# Side-chain swaps in a nanobody against a bacterial transcriptional regulator

A helical leucine stands out at this site on the target, a bacterial transcriptional regulator. Around it lie several alanines, a methionine and a glutamate. The binder is a nanobody (VHH), with three variable loops, CDR1 to CDR3, on a conserved framework. All structures and changes in binding described here are computed, not measured.

Target sequence: MELDDLRGHAESAAALLKSLANADRLLLLCQLMAGEKSVSELEALTGVRQPTLSQQLGVLRGEGLVATRRDGKWIYYSIASAEALAMLSALYALYCAPGKDEGGR

Starting binder: DVQLVESGGGLVQPGGSLRLSCAASGRTSNTLYMGWFRQAPGKEREFIGAILIEYGITYYALSEKGRFTISRDNSKNTLYLQMNSLRPEDTAVYYCAAHVVSDDGDFLTTYWGQGTLVTVSS

In silico complex, binder last:
């Protein structure tokens, strides 16, 4: 592997990690792991209030981590990055365990 | 469009096992992940787990206690749910879902199967 290729991969990975390095964004992304959710669903599930909610969803969309679907006046968000979803699955297993369950995590 | 057809549901005794299948057909390119959900009578649809198609990584709802395993036959576009140690509270309609990204990456569309009924009863 050429050094320029390795550097490019490191820069992409670092950008992803920077995008994930925010608690509100992690909460929003965790709620999207099962599929799309509307803005009102995300607010209810995470407790992240406007205007912070819209600001963080905008960051995620601008970075390509989420996609939108419009249905009339409702906007639905979903995870659109396989790399983000892979990282989230690992983080979710490590930090979001519901208690003393030992089911392989 | 993607078409999903679940099969393998039926009546099973407590402690038994069952394997569900979900056959995907149509325009299945750009599928980001496929997953299993269930809906018991009078309850909201509950996420079970999913598989990330590109990397083969599976992940499960935290409430899942390791009794269920998701796998995929890459050659046949078929998703499986292996269910072991079944209990009466696992009685539900089980749904397969596919999450497909548009060609430009701006949209993600979720396709659902019709569901297959699993009844766990003595």
């Amino acid at each position: 592997m050429e050094l320029d290729d390795l550097r490019g991969h490191a820069e992409s990975a670092a950008a992803l990690l920077k995008s994930l390095a925010n608690a509100d964004r992690l909460l929003l992304l965790c709620q999207l792991m099962a599929g799309e959710k509307s803005v009102s669903e995300l607010e209810a599930l995470t407790g992240v209030r406007q205007p912070t909610l819209s600001q963080q969803l905008g960051v995620l969309r601008g970075e390509g981590l989420v996609a939108t679907r419009r249905d009339g006046k409702w906007i639905y968000y979903s995870i659109a990055s396989a790399e983000a979803l892979a990282m989230l699955s690992a983080l979710y297993a490590l930090y979001c365990a519901p208690g003393k369950d030992e089911g392989g995590r | 469009d993607v078409q999903l057809v679940e099969s393998g549901g039926g009546l099973v005794q407590p402690g038994g096992s069952l394997r569900l299948s979900c056959a995907a057909s149509g325009r299945t390119s750009n599928t980001l992940y496929m997953g299993w959900f269930r809906q018991a009578p009078g309850k909201e649809r509950e996420f079970i787990g999913a598989i990330l198609i590109e990397y083969g990584i599976t992940y499960y709802a935290l409430s899942e206690k390791g009794r269920f395993t998701i796998s995929r036959d890459n050659s046949k576009n078929t998703l499986y749910l292996q269910m072991n140690s079944l209990r009466p509270e696992d009685t539900a309609v089980y749904y397969c879902a596919a999450h497909v990204v548009s060609d430009d990456g701006d949209f993600l569309t979720t396709y659902w199967g019709q569901g297959t009924l699993v009844t766990v009863s003595s």

Numbering runs sequentially along each chain and follows no antibody scheme. Each variant makes one swap in the best design so far and is ranked against it.

## Tyr59 to Ile

Binder Tyr59, in CDR2, hydrogen-bonds to the backbone of target Met33 and rests against Met33, Leu85 and Ser89. Swapping it for Ile probably leaves the binder holding the target far less tightly.

The variant has no reliable modelled position on the target. Ile is shorter and lacks a side-chain hydrogen-bond donor, so it presumably cannot replace either the ring or its hydroxyl.

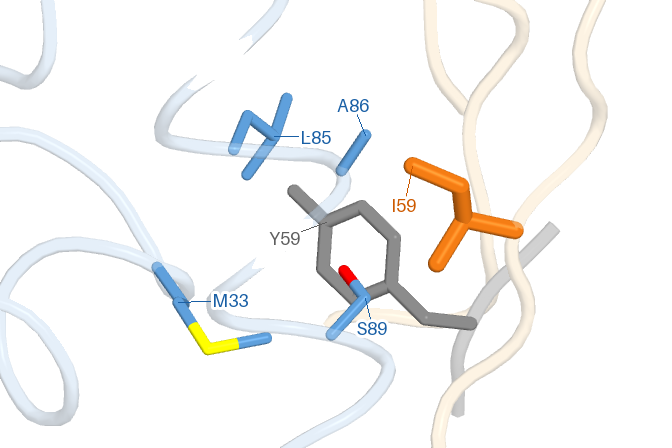
Binder Tyr59 (gray) to Ile (orange), with target Met33, Leu85, Ala86 and Ser89 in blue. Only one of the repeated predictions is pictured each time, with dashes for its possible hydrogen bonds; the text counts only contacts that most of the models share.

## Leu52 to Ile

Binder Leu52, in CDR2, touches Leu85 and Ala86 on the target helix. Owing to the swap to Ile, the predicted complex strengthens greatly, and this becomes the best design so far.

Ile52 keeps both contacts and adds target Ala82, although binder Phe37 loses touch with target Ala34, and binder Leu62 with target Ala97. Leu and Ile are isomers, so the likely explanation is shape: branching nearer the backbone seems to fit this helix face better.

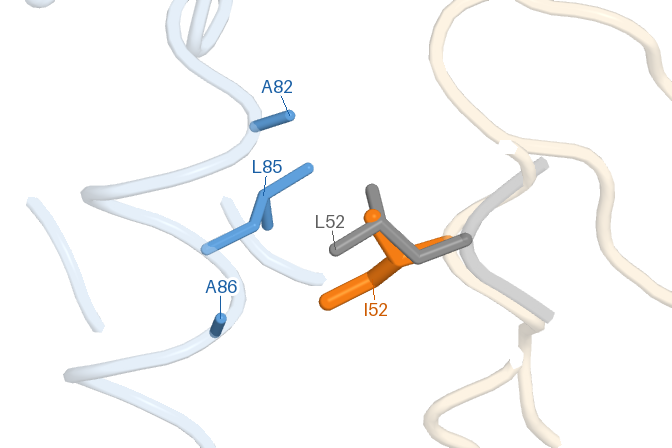
Binder Leu52 to Ile, with target Ala82, Leu85 and Ala86.

## Tyr55 to Asn

Binder Tyr55, also in CDR2, lies against target Ala82 and Glu83 and hydrogen-bonds to the glutamate. Given Asn here, binding is expected to be sharply diminished.

No dependable complex emerges. Asn can form hydrogen bonds, but its small amide probably cannot cover the surface that the ring does.

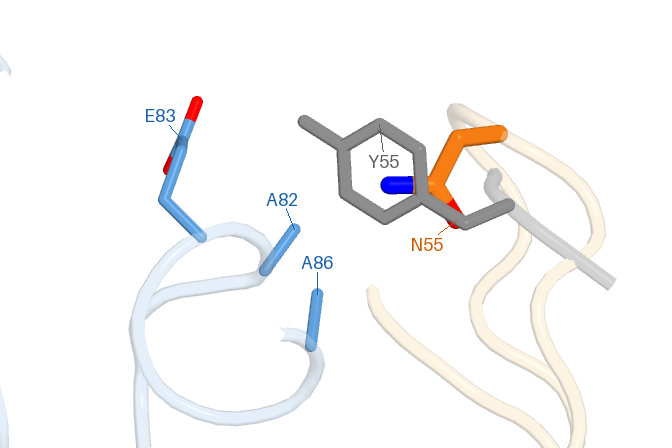
Binder Tyr55 to Asn, with target Ala82, Glu83 and Ala86.

## Tyr55 to Leu

Leu puts an aliphatic side chain where binder Tyr55 meets target Ala82 and Glu83. The predicted outcome, compared with the best design so far, is a loss.

Leu55 still touches Ala82 but loses both the packing and the hydrogen bond with Glu83. Hydrophobicity without the ring's reach appears insufficient.

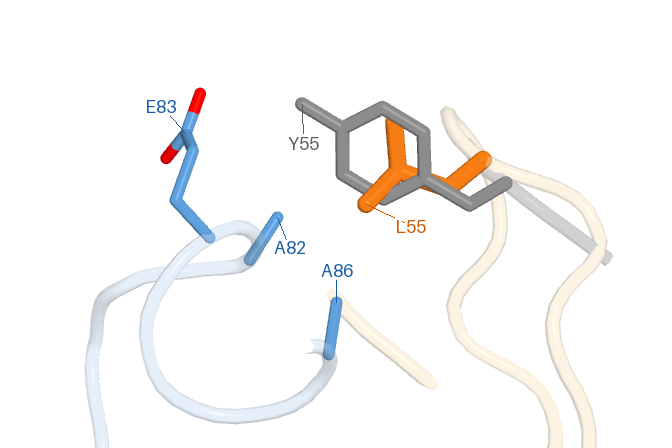
Binder Tyr55 to Leu, beside target Ala82, Glu83 and Ala86.

## Tyr59 to Trp

This swap enlarges the binder ring that spans target Met33, Leu85 and Ser89. Modelled engagement of the target persists about unchanged, and Tyr59 stays.

Trp59 keeps the hydrogen bond to the Met33 backbone and the contacts with Met33 and Leu85, losing Ser89. Set beside Ile, this suggests that the position suits an aromatic ring with a hydrogen-bond donor.

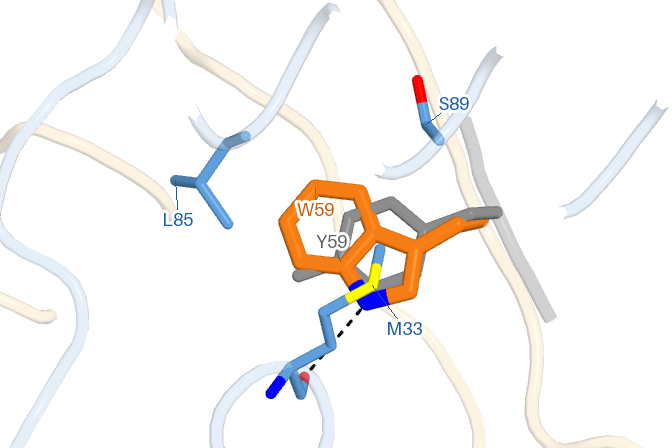
Binder Tyr59 to Trp, with target Met33, Leu85 and Ser89.

## Tyr33 to Asn

Binder Tyr33, in CDR1, leans on target Leu85. When Asn is introduced here, predicted binding is severely weakened.

The binder cannot be placed with confidence. A plausible reason is that a short polar side chain leaves the nonpolar Leu85 poorly covered.

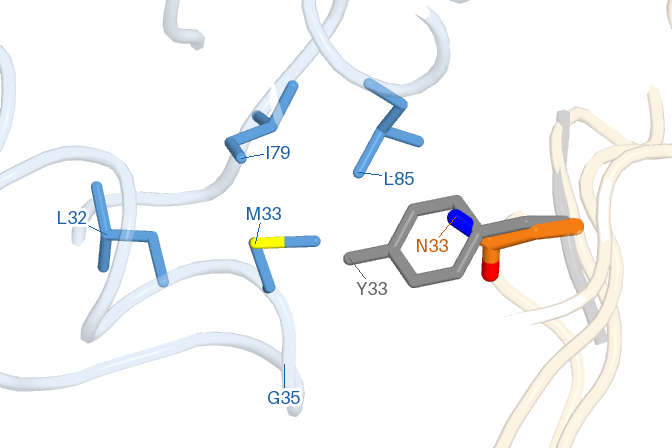
Binder Tyr33 to Asn, overlaid on the earlier design's pose, with target Leu32, Met33, Gly35, Ile79 and Leu85.

## Glu54 to Leu

Binder Glu54, in CDR2, holds its negative charge near that of target Glu83. The swap to Leu is predicted to leave the binder attached about as tightly as before, and it is not kept.

Leu54 removes the pairing of like charges and touches target Ala82. Both changes look favorable, so the contacts do not explain the absence of a gain.

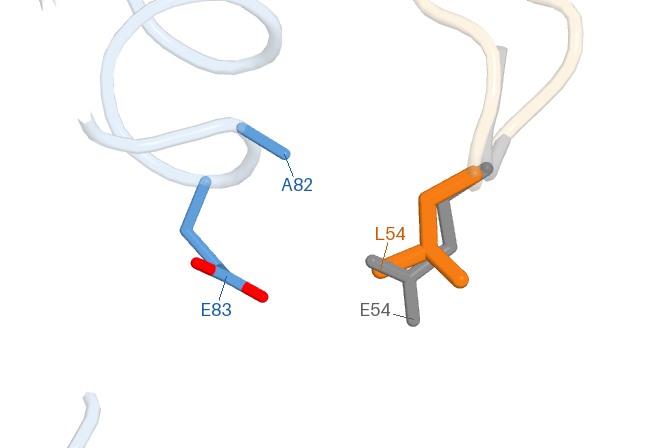
Binder Glu54 to Leu, with target Ala82 and Glu83.

## Tyr33 to Asp

Asp places a negative charge where binder Tyr33 meets target Leu85. Owing to this swap, the computed complex weakens greatly.

There is no trustworthy arrangement to inspect. Like Asn, Asp gives up the ring's nonpolar surface, and taking its carboxylate out of water may add a further cost.

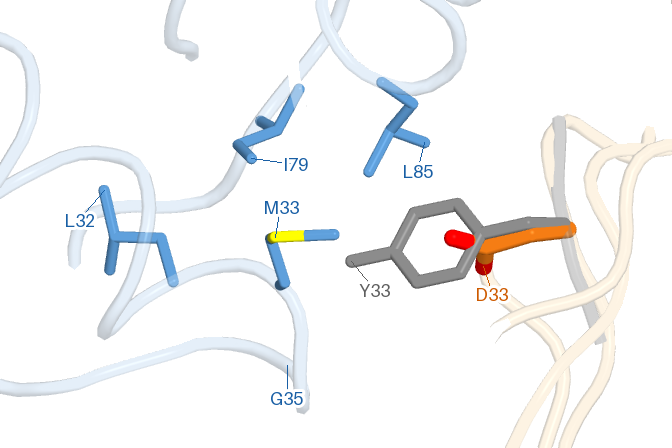
Binder Tyr33 to Asp, overlaid on the earlier design's pose, near target Leu32, Met33, Gly35, Ile79 and Leu85.

## His99 to Leu

Binder His99, in CDR3, only grazes the target's loop residues Ala34 and Gly35. Given Leu in its place, binding is expected to be much diminished.

The variant finds no convincing placement, and the faint contacts of His99 do not explain so large an effect. Its polar ring may help to support the shape of CDR3.

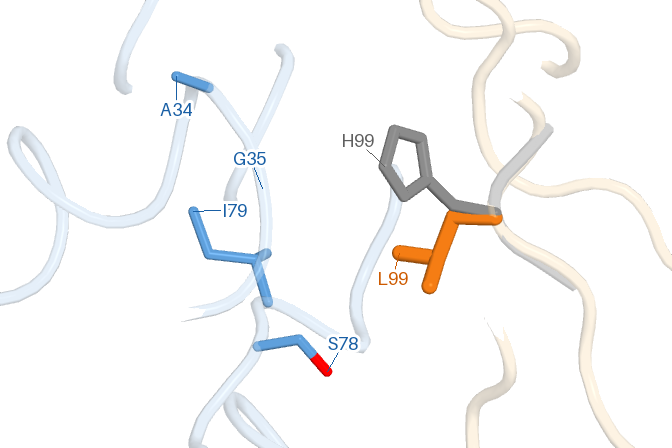
Binder His99 to Leu, overlaid on the earlier design's pose, with target Ala34, Gly35, Ser78 and Ile79.

## His99 to Gln

Gln replaces the same binder histidine, near target Ala34 and Gly35, with a flexible amide. Against the best design so far, the predicted outcome is a loss.

Gln99 hydrogen-bonds to target Ser78, and binder Leu108 gains contact with target Ala67 and Ala80, so added contacts need not mean a better design. Gln may cost less than Leu because it preserves some of histidine's polarity.

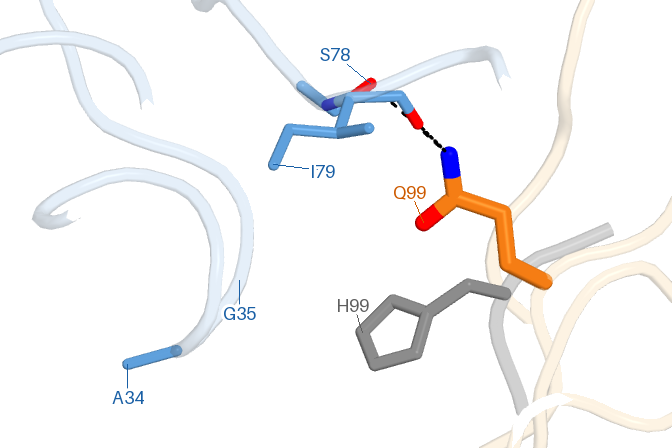
Binder His99 to Gln, with target Ala34, Gly35, Ser78 and Ile79.

## Tyr33 to His

His offers a different aromatic ring where binder Tyr33 touches target Leu85. Predicted engagement of the target by this variant wanes steeply.

Its position on the target is uncertain. His, Asn and Asp are all smaller and more polar than Tyr, which suggests that this spot needs a broad, largely nonpolar side chain.

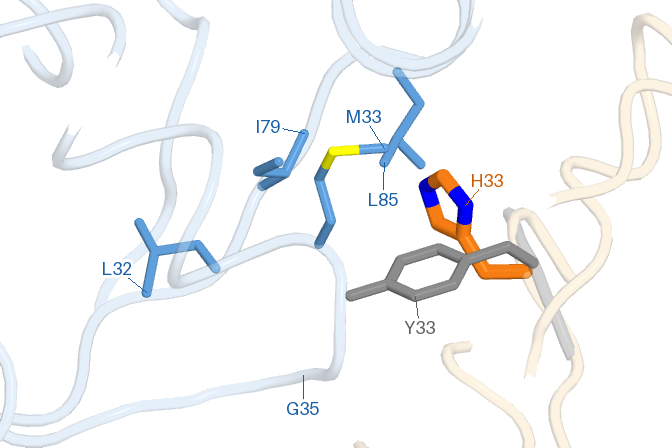
Binder Tyr33 to His, overlaid on the earlier design's pose, with target Leu32, Met33, Gly35, Ile79 and Leu85.

## Phe107 to Thr

Binder Phe107, in CDR3, makes only glancing contact with Ala67 and Thr68 on a target strand. When Thr is introduced, predicted binding improves, and the swap is carried forward alongside Ile52.

Thr107 touches those residues just as lightly, but neighboring binder Asp106 regains a backbone-to-backbone hydrogen bond with target Thr68 that the starting design also has. Thr favors extended backbones, so it may help align the loop with the strand.

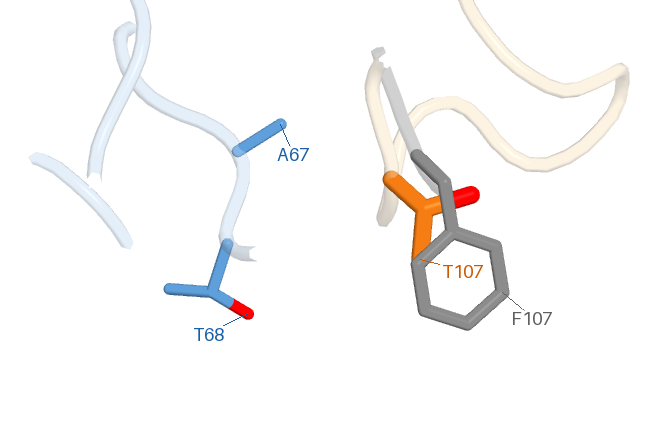
Binder Phe107 to Thr, with target Ala67 and Thr68.

## Ile52 to Tyr

Binder Ile52 nestles against target Ala82, Leu85 and Ala86. Swapping it for Tyr is predicted to leave the binder far less tightly bound.

No reliable bound structure results. A position that distinguishes Leu from Ile is probably snug, with too little room for a tyrosine ring.

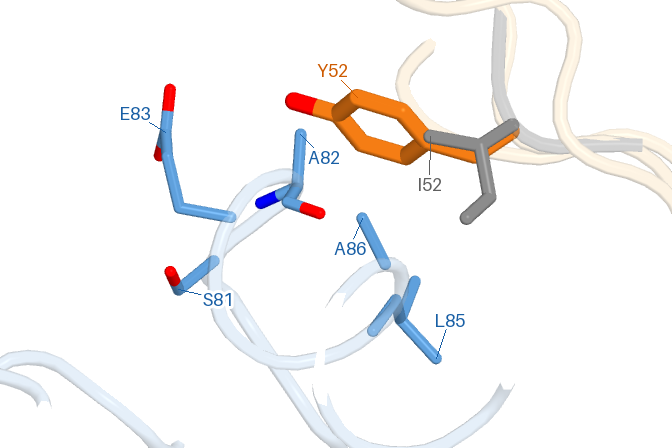
Binder Ile52 to Tyr, overlaid on the earlier design's pose, with target Ser81, Ala82, Glu83, Leu85 and Ala86.

## Tyr55 to Trp

Trp brings a fused double ring to where binder Tyr55 contacts target Ala82 and Glu83. Owing to the swap, the modelled complex weakens drastically.

How this variant would sit is unresolved. Since the smaller Asn and Leu also fare poorly, the position seems to select for a particular size and shape, and the indole may be too wide.

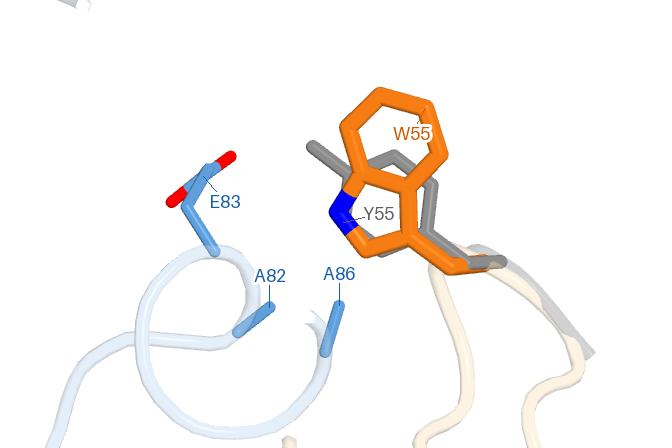
Binder Tyr55 to Trp, with target Ala82, Glu83 and Ala86.

## Leu108 to Val

Binder Leu108, in CDR3, rests on Ser78 in a target strand. Given the shorter Val, binding is expected to be essentially unaltered, so Leu108 remains.

Val108 still reaches Ser78. Elsewhere, binder Leu32 picks up target Ile79, and binder Tyr33 hydrogen-bonds to the backbone of target Gly35, without net benefit. Either aliphatic side chain appears adequate.

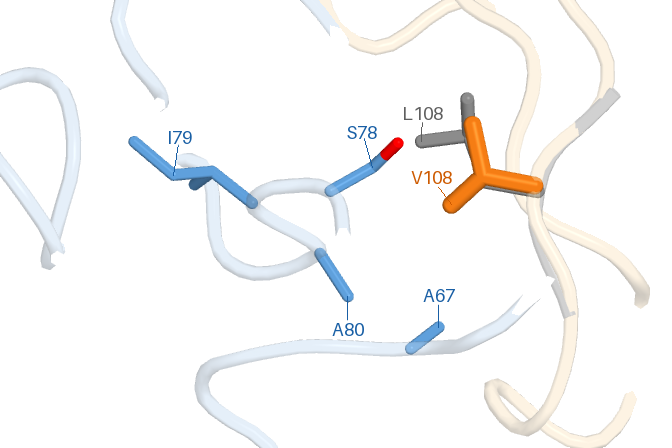
Binder Leu108 to Val, with target Ala67, Ser78, Ile79 and Ala80.

## Glu54 to Lys

Lys reverses the charge of binder Glu54, which sits near the negative target Glu83. Compared with the best design so far, the predicted outcome is a gain, and the swap is kept.

Lys54 forms a salt bridge with Glu83 and lies against target Ala82, while binder Leu32 gains contact with target Leu85. Leu54 also removes the repulsion and touches Ala82, yet brings no gain, so the opposite charge is the likely source of the benefit.

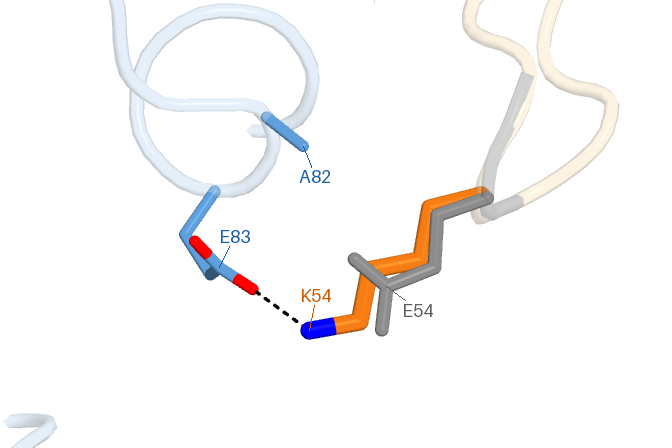
Binder Glu54 to Lys, with target Ala82 and Glu83.

## Tyr55 to Phe

Binder Tyr55 lays its ring on target Ala82 and Glu83 and hydrogen-bonds to the latter; Phe removes only its hydroxyl. Predicted engagement of the target persists largely unchanged, and Tyr55 stays.

Phe55 loses the hydrogen bond, keeps both packing contacts and adds target Ala86. The six-membered ring seems to matter most, although the new contact may offset the lost bond.

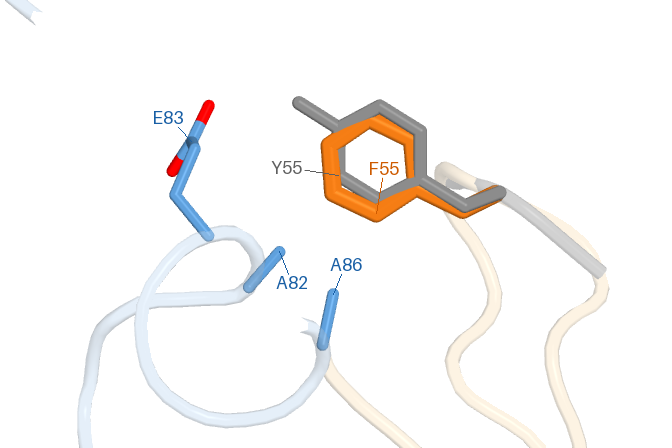
Binder Tyr55 to Phe, with target Ala82, Glu83 and Ala86.

## The design with Ile52, Lys54 and Thr107

The best design overall combines Leu52 to Ile, Phe107 to Thr and Glu54 to Lys. It is predicted to bind far better than the start, and its interface is modelled with confidence.

Final binder: DVQLVESGGGLVQPGGSLRLSCAASGRTSNTLYMGWFRQAPGKEREFIGAIIIKYGITYYALSEKGRFTISRDNSKNTLYLQMNSLRPEDTAVYYCAAHVVSDDGDTLTTYWGQGTLVTVSS

The hydrogen bond between binder Asp106 and target Thr68 is absent from this complex, which makes it an uncertain explanation for the benefit of Thr107.

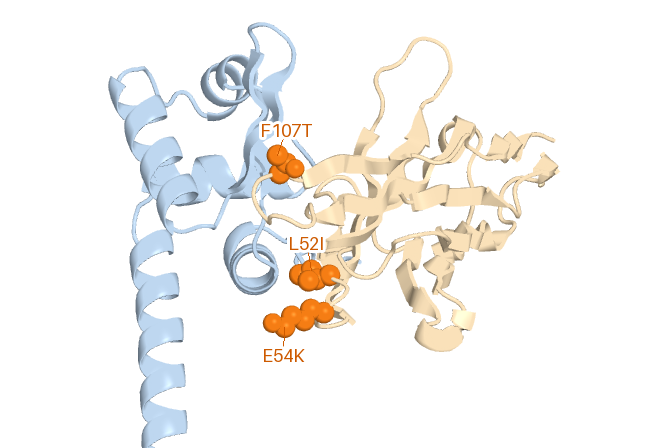
The whole final complex, with the target pale blue, the binder pale orange, and binder Ile52, Lys54 and Thr107 as orange spheres.

## What this target wants from a binder

The predictions favor close packing by CDR1 and CDR2 around target Ala82, Leu85 and Ala86. On the binder, that means Tyr at 33, Ile at 52, a six-membered ring (Tyr or Phe) at 55, and an aromatic donor (Tyr or Trp) at 59 to reach the backbone of target Met33. They also favor a positive Lys at binder position 54, facing target Glu83.

In the binder's CDR3, they prefer His at 99 and Thr over Phe at 107, despite the light contacts there, and accept Leu or Val at 108. They argue against smaller polar residues at 33, a bulky ring at 52, Asn, Leu or Trp at 55, a short aliphatic side chain at 59, and Leu or Gln at 99.